# Editing a minibinder against a Mycobacteroides WXG100 protein

The site posed a problem of fit along an extended, largely helical surface. Aromatic and aliphatic side chains lay among polar groups and beside a loop, so a binder had to cover greasy patches without stranding hydrogen-bonding groups away from water. The target was a WXG100 family type VII secretion target from Mycobacteroides, and the binder was a 92-residue helical minibinder. All structures and binding outcomes here were computed, not measured.

Target sequence: MGDYKFDINGMDPNARSDAADAASKIVHMSENAGHIQAADMLRARDHFDAALRQWGEPPSMEGWGDLPTGQDVSKQYQQSHQVTRGLLTSMRATCQQLADHFLAMEMLYLNTEERNGRRINPYKDGTTTVGY

Starting binder: DSGLTPAELQRKLDKQALALMIKAIKGMPAIFKAKSLEQAEEAAEKGRKTIKEIENFLKKHGKIISNFSRKSLKDLVKNLKNLIKIVELAAQ

Structure prediction before any mutation:
């Protein structure tokens, strides 16, 4: 739950190419900037994952069907619940992709595989203040 | 003047956008779990304040932040507005 092992060789080739392009445009990168930004994204990913677990299945709609409009409200509520679940899923996935992007970009900027396969604890790694 | 490059400014504002996304999401359970008119009104009020905060942020910084942050905030506002509308209708 807290650790994440990043392997640049396991990235989607298009995502890795995007990271390489981004890295090629960097003039200066602050020390550990990619690591710090990835940790921020992994913490956000965990927030969205926790929200998904709490979102779960729609709660009981008992009482909503007692009035003529209750079935319409219940249907709209179920649809809104599914839309929200989809949005949370997309946000979780995007945070993971951004974390991978920042880690790959940093590795490629530094032109090293030394950091490949490192485990990242987003609640310990990247809590250090880095200029701004 | 912060002295930030455009890329540094975008990253700073993307972190603020993410905090707003998390704030909006943490507030959603209270809205859809409201079981009384008082709870529904309270949750809707808090939701509307969060929506206004996000909309103001988008107006001020929307062109600077990443496409992900912009789309996520816009989608959250749309979903939050829909959820508030549904809960208030159900509370009537």
């Amino acid at each position: 739950m807290g650790d994440y092992k990043f392997d640049i060789n396991g990235m989607d080739p298009n995502a890795r190419s995007d990271a390489a392009d981004a890295a090629s445009k960097i003039v200066h990168m602050s020390e550990n900037a990619g690591h710090i930004q990835a940790a921020d994204m992994l913490r956000a990913r965990d927030h969205f994952d926790a929200a998904l677990r709490q979102w779960g299945e729609p709660p009981s709609m008992e009482g909503w069907g007692d009035l003529p409009t209750g079935q319409d409200v219940s249907k709209q509520y179920q649809q809104s619940h599914q839309v929200t679940r989809g949005l949370l899923t997309s946000m979780r996935a995007t945070c993971q992709q951004l974390a991978d992007h920042f880690l790959a970009m940093e590795m490629l900027y530094l032109n090293t595989e030394e950091r490949n396969g490192r485990r990242i604890n987003p609640y310990k790694d990247g809590t250090t203040t880095v200029g701004y | 003047d912060s002295g930030l490059t455009p890329a540094e400014l975008q990253r700073k504002l993307d972190k603020q956008a993410l905090a707003l996304m998390i704030k909006a999401i943490k507030g959603m359970p209270a809205i859809f779990k409201a079981k009384s008119l008082e709870q529904a009104e309270e949750a809707a009020e808090k939701g509307r304040k969060t929506i206004k905060e996000i909309e103001n942020f988008l107006k001020k910084h929307g062109k600077i932040i990443s496409n992900f942050s912009r789309k996520s905030l816009k989608d959250l506002v749309k979903n939050l507005k829909n959820l508030i509308k549904i809960v208030e209708l159900a509370a009537q």

At the start, the binder's first helix ran across the target's Phe48 and Trp55, while its third lay against the target's Tyr77, Leu87 and Met91. Every edit below was made in the binder.

## Trial 1: Lys12→Ile + Ser72→Leu

The binder carrying Lys12→Ile + Ser72→Leu was predicted to underperform the starting design in binding the target. Lys12, in the first helix, had made no lasting contact, and Ser72, in the third, had only grazed the target's Met91. The variant could not be placed reliably on the target, so contacts offered no explanation. Both edits were dropped.

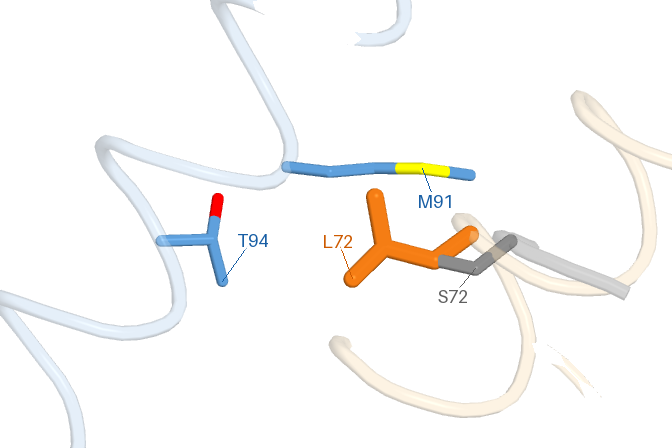
Ser72→Leu near the target's Met91 and Thr94, with the old side chain gray, the new one orange and target residues blue. The close-ups each come from a single predicted structure, whose polar contacts are dashed; some don't hold up in repeat predictions, and the text doesn't count them.

## Trial 2: Phe32→Lys

With Phe32→Lys present, the binder's modelled hold on the target tightened greatly. Phe32, late in the first helix, had rested against the target's Trp55, Pro59 and Tyr77, with a backbone hydrogen bond to Tyr77. Lysine gave up Tyr77 but kept Trp55 and Pro59, reached the target's His81, and hydrogen-bonded to the backbone of its Trp55 and Glu57. Elsewhere, binder Asn82 bonded to target Ser80.

The position appeared to reward a side chain that could both pack and donate hydrogen bonds, which phenylalanine cannot do. The edit was kept.

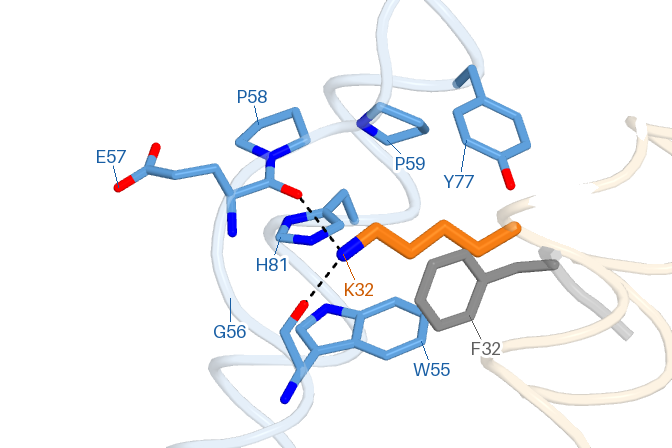
Phe32→Lys among the target's Trp55, Glu57, Pro59, Tyr77 and His81.

## Trial 3: Pro29→Arg + Asn79→Thr

As a result of Pro29→Arg + Asn79→Thr, predicted affinity rose sharply. Pro29 had just brushed the target's Trp55, whereas arginine lay against its Gln54. In the third helix, Asn79 had hydrogen-bonded to target Thr84 and touched Thr84 and Leu87, and threonine retained only the packing on Thr84. Binder Leu37 and Ala40 settled onto target Trp64, while the bond from binder Asn82 disappeared.

Removing a proline may have steadied the first helix, but neither edit could be credited alone. Both were carried forward.

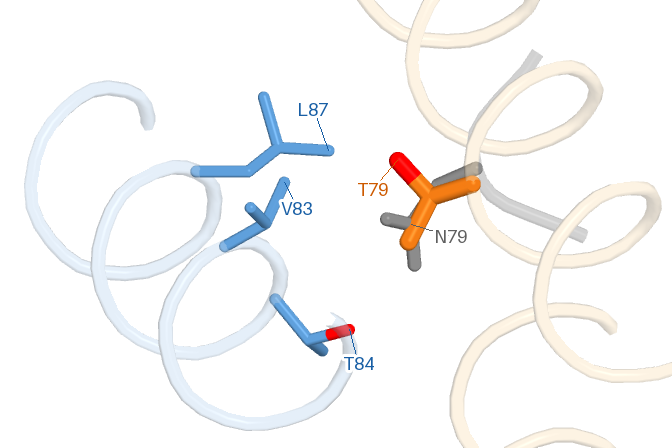
Asn79→Thr beside the target's Val83, Thr84 and Leu87.

## Trial 4: Glu8→Tyr + Lys12→Ile

Swapping in Glu8→Tyr + Lys12→Ile left a much weaker predicted binder than the best design so far. Glu8, early in the first helix, had touched the target's Val130 and hydrogen-bonded to the backbone of its Gly131. Neither new side chain found a stable partner. Farther away, binder Ile31, Lys32 and Thr79 lost interactions with target Tyr77, Glu57 and Thr84, respectively, suggesting that the whole binder had shifted. The pair was discarded.

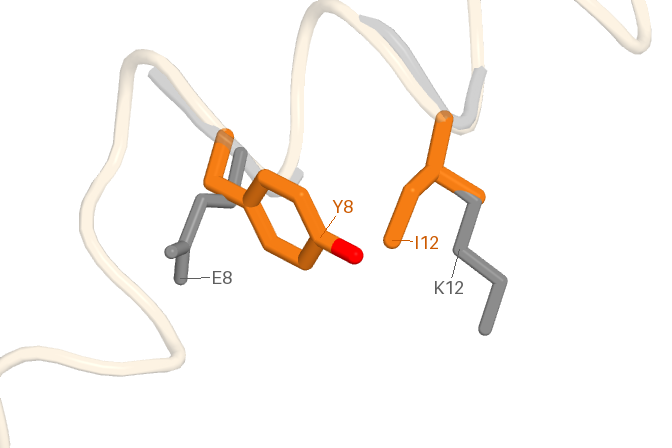
Glu8→Tyr + Lys12→Ile, with the old binder superposed on the new pose and no target residue near enough to draw.

## Trial 5: Met21→Glu + Ser36→Leu

Once Met21→Glu + Ser36→Leu was made, the binder was expected to grip far more loosely than the best design so far. Met21, in the first helix, had packed against the target's Phe48, and Ser36, in the following loop, had skimmed the target's Gly63 and Trp64. No trustworthy pose emerged. Burying a carboxylate against an aromatic ring is generally costly, but the loop edit could equally have been responsible. Neither was kept.

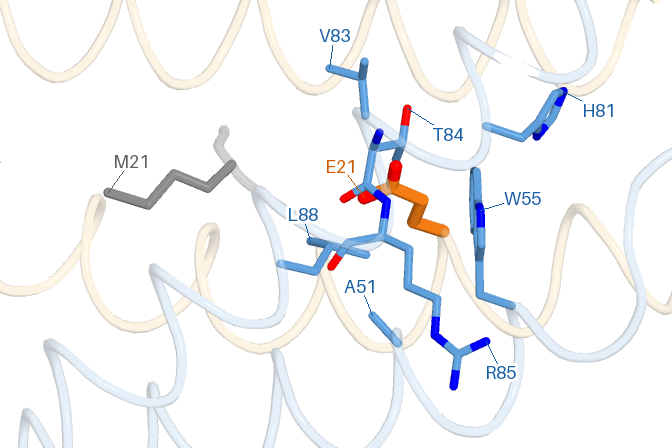
Met21→Glu superposed on the earlier design's pose, near the target's Ala51, Trp55, Thr84 and Leu88.

## Trial 6: Arg29→Glu + Phe68→Pro

The variant with Arg29→Glu + Phe68→Pro fell short of the best design so far in predicted binding. Position 29 traded the target's Gln54 for its Trp55. In the third helix, Phe68 had spanned the target's Phe48, Thr94, Cys95 and Leu98, and proline reached only Leu98. Binder Lys15 also came close to the like-charged target Arg43, and binder Lys32 lost its bond to the backbone of target Trp55.

Uncovering a hydrophobic patch with a helix-breaking residue was a plausible cause, though it was not isolated. Both edits were dropped.

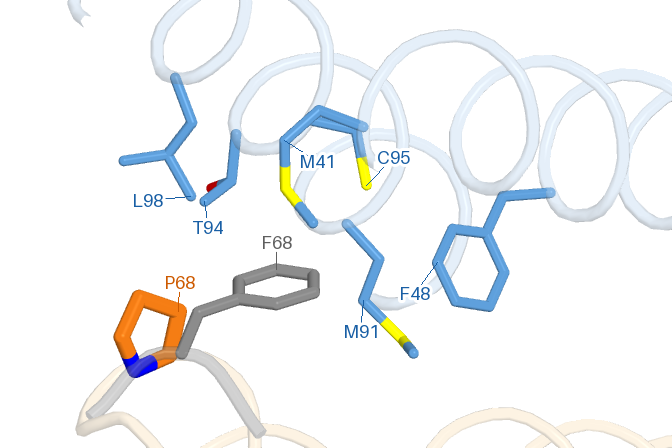
Phe68→Pro facing the target's Phe48, Met91, Thr94, Cys95 and Leu98.

## Trial 7: Lys35→Tyr

With Lys35→Tyr in place, the predicted hold on the target stayed about the same. This loop lysine had lightly touched the target's Glu62, Gly63 and Trp64, and tyrosine merely brushed Gly63. Neither side chain seemed engaged enough to matter, so Lys35 stayed.

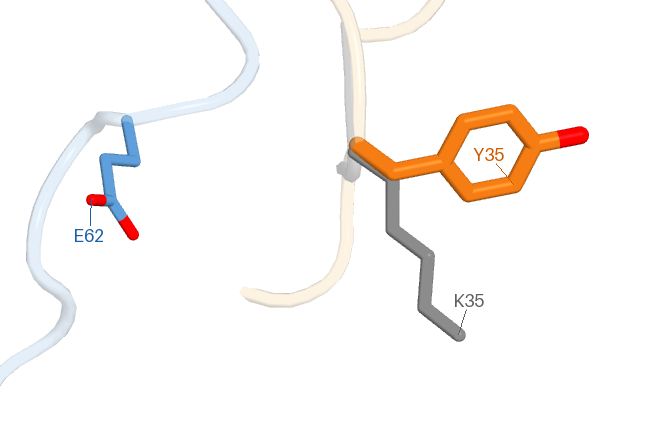
Lys35→Tyr near the target's Glu62.

## Trial 8: Lys32→Phe + Thr79→Leu

Following Lys32→Phe + Thr79→Leu, computed affinity fell steeply. Lys32 had packed on the target's Trp55 and His81 and bonded to the backbone of its Trp55 and Glu57, while Thr79 had rested on target Thr84. The variant had no dependable pose. Removing the donor at position 32 reversed the edit of trial 2 and probably contributed, although the bulkier leucine might also have interfered. The pair was discarded.

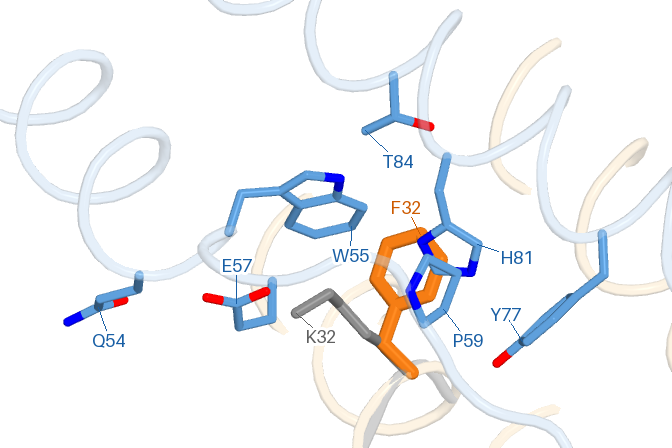
Lys32→Phe superposed on the earlier design's pose, among the target's Trp55, Glu57, Pro59, Tyr77 and His81.

## Trial 9: Arg11→Leu + Arg70→Lys

Introducing Arg11→Leu + Arg70→Lys made for a weaker predicted binder. Arg11, in the first helix, had formed a salt bridge with the target's Asp40, packed on its Ile36 and bonded to the backbone of its Gly126 and Thr128, despite lying near the positive target Arg43. Leucine scarcely reached Asp40. Position 70, in the third helix, made no lasting contact with either side chain, so the lost polar network was the likelier cause. Both arginines stayed.

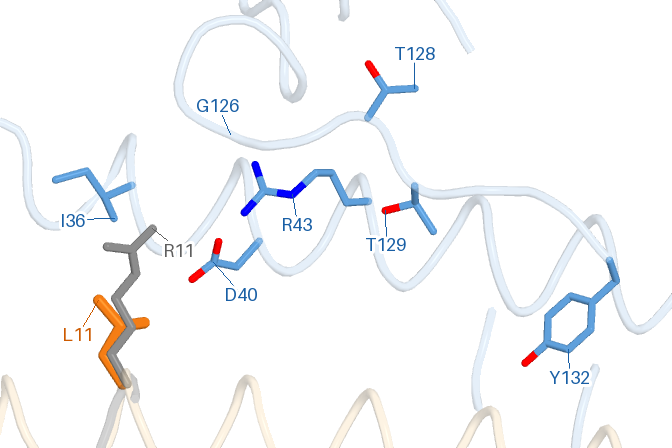
Arg11→Leu near the target's Ile36, Asp40, Arg43, Gly126 and Thr128.

## Trial 10: Asp75→Trp + Gln92→Phe

After Asp75→Trp + Gln92→Phe, the modelled grip was far looser than that of the best design so far. Asp75, in the third helix, had leaned on the target's Leu87, and the terminal Gln92 had grazed the target's Pro68 and Gln71. Neither aromatic replacement held a contact, and binder Ala34 lost its backbone hydrogen bond to target Trp64. The larger rings may have unseated the binder without finding anywhere to pack. Neither was kept.

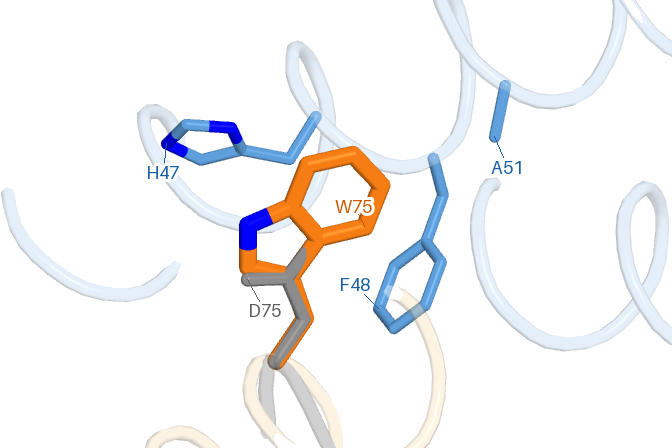
Asp75→Trp, with the old binder superposed on the new pose, near the target's His47, Phe48 and Ala51.

## Trial 11: Lys32→Tyr + His61→Tyr

The binder carrying Lys32→Tyr + His61→Tyr was predicted to outperform the best design so far. Tyr32 gave up lysine's bonds to the backbone of target Trp55 and Glu57, but packed on the target's Trp55, Pro59, Tyr77 and His81 and hydrogen-bonded to its Ser80 and the backbone of His81. Position 61, in the second helix, had no stable target contact before or after.

Elsewhere, binder Arg29 gained target Trp55, and binder Phe68 and Ser72 gained target Met91. Binder Met28 left Trp55, and binder Ile31 lost its backbone bond to Tyr77. Tyrosine at 32 plausibly combined phenylalanine's ring with lysine's ability to donate a hydrogen bond, though it was not tested alone. Both edits were carried forward.

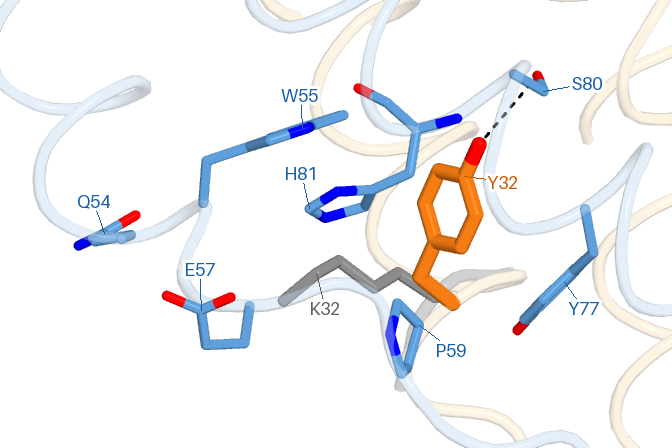
Lys32→Tyr among the target's Trp55, Pro59, Tyr77, Ser80 and His81.

## Trial 12: Ser36→Tyr

With Ser36→Tyr present, the expected hold on the target was essentially unchanged. The loop serine had skimmed the target's Gly63 and Trp64, and tyrosine packed against Gly63. Glycine offers a ring little surface, which may explain why the closer contact brought no clear benefit. Ser36 stayed.

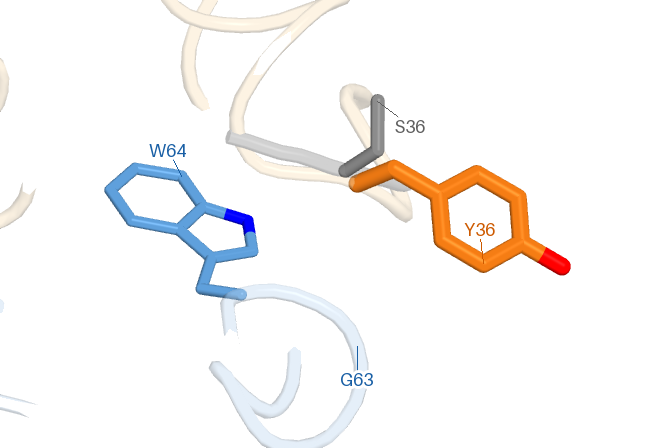
Ser36→Tyr beside the target's Gly63 and Trp64.

## Trial 13: Ile31→Met

Under Ile31→Met, predicted affinity held about level. Ile31, in the first helix, had lightly touched the target's Trp64 and Tyr77, and Met31 made a backbone hydrogen bond to Tyr77. Binder Arg29 gained a bond to target Gln54, and binder Tyr32 gained bonds to target Tyr77 and Ser80, all involving backbone atoms. These additions may simply have replaced bonds to water. The edit was not kept.

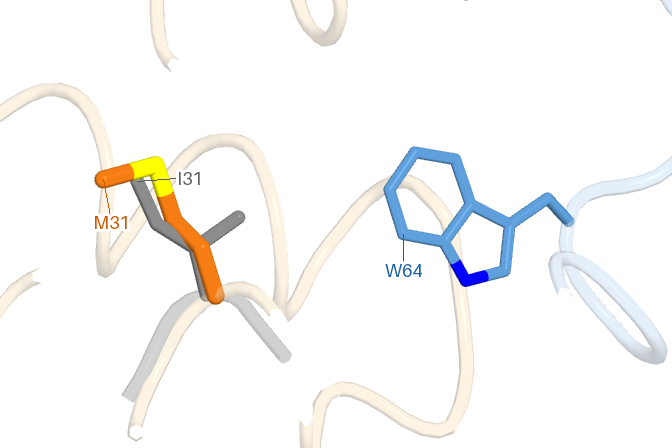
Ile31→Met near the target's Trp64.

## Trial 14: Leu76→Asn

Swapping in Leu76→Asn left a far weaker binder in the prediction. Leu76, in the third helix, had packed against the target's Leu87 and Met91, whereas asparagine hardly touched Leu87. Binder Met21 picked up Met91, but binder Arg11 lost its contacts with the target, including the salt bridge to Asp40. A short polar amide apparently could not cover this greasy patch, and the disturbance spread along the interface. The edit was dropped.

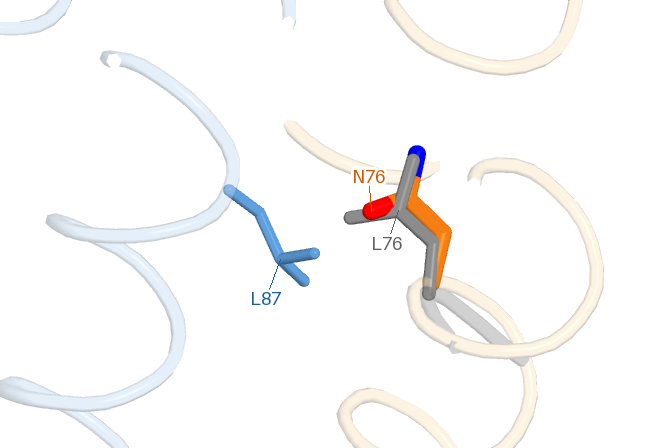
Leu76→Asn, with the old binder superposed on the new pose, near the target's Leu87.

## Trial 15: Ser36→Leu

Once Ser36→Leu was made, the binder was predicted to grip much more loosely than the best design so far. Serine had only brushed the target's Gly63 and Trp64, and the leucine variant yielded no reliable pose. The contacts did not explain this, and size alone could not, since tyrosine had been tolerated. The loop edit might therefore have been enough to cause the loss in trial 5. Ser36 stayed.

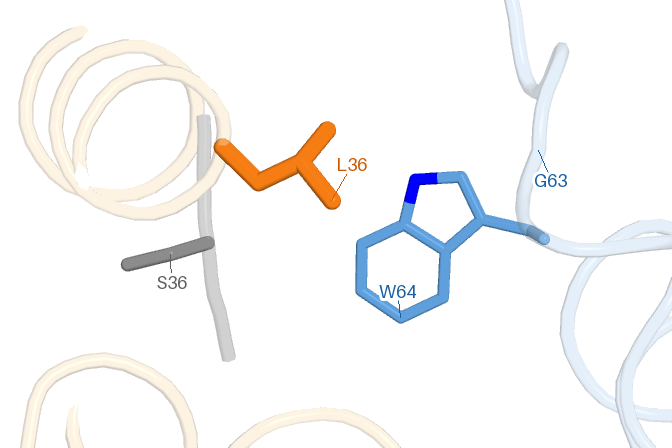
Ser36→Leu beside the target's Gly63 and Trp64.

## Trial 16: Leu76→Met

The binder carrying Leu76→Met roughly matched the best design so far in predicted binding. Like leucine, methionine packed against the target's Leu87 and Met91. Binder Ile25 gained target Ala51, while binder Ser72 lost Met91. Together with the asparagine result, this suggested that the position needed a hydrophobic side chain of sufficient reach, with some freedom in shape. Leu76 stayed.

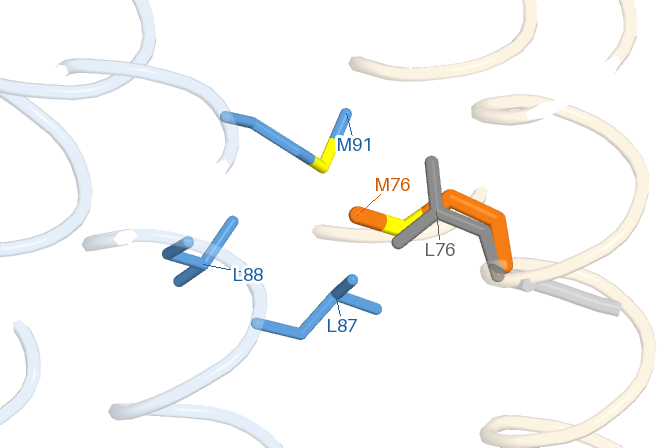
Leu76→Met against the target's Leu87, Leu88 and Met91.

## The resulting design

The best design overall came from trial 11 and differed from the start by Pro29→Arg + Phe32→Tyr + His61→Tyr + Asn79→Thr. It was predicted to bind far better than the start, and its interface was modelled with confidence.

Final binder: DSGLTPAELQRKLDKQALALMIKAIKGMRAIYKAKSLEQAEEAAEKGRKTIKEIENFLKKYGKIISNFSRKSLKDLVKTLKNLIKIVELAAQ

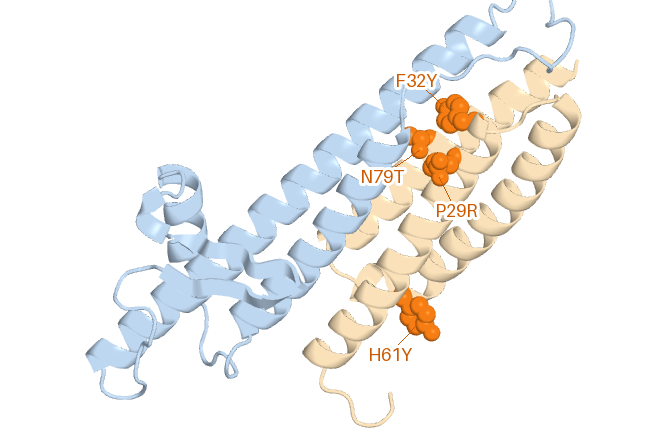
The whole final complex, with the target pale blue, the binder pale orange and side chains that differ from the start as orange spheres.

## What the predictions favored at this site

The predictions favored a long hydrophobic seam. Binder Leu18, Met21, Ile25 and Phe68 covered target Phe48, with Phe68 extending to target Met91 and Leu98. Binder Leu83 and Ile86 met target Tyr77, and binder Leu37, Ala40, Val87 and Ala90 gathered on target Trp64. Most of these positions were never varied. At binder position 76, leucine or methionine suited the target's Leu87 and Met91.

Polar groups were favored where they had partners. Binder position 32 did best with a side chain that both packed and donated a hydrogen bond near target Trp55 and His81, as lysine and tyrosine did. Binder Arg11 supplied a positive charge opposite target Asp40, and binder Arg29 lay along target Gln54 and Trp55.

The clearest things to avoid in the binder were asparagine at 76, leucine at 36 and phenylalanine at 32. Paired edits also cautioned, less conclusively, against proline at 68, leucine at 11 and large hydrophobic side chains with nothing to pack against.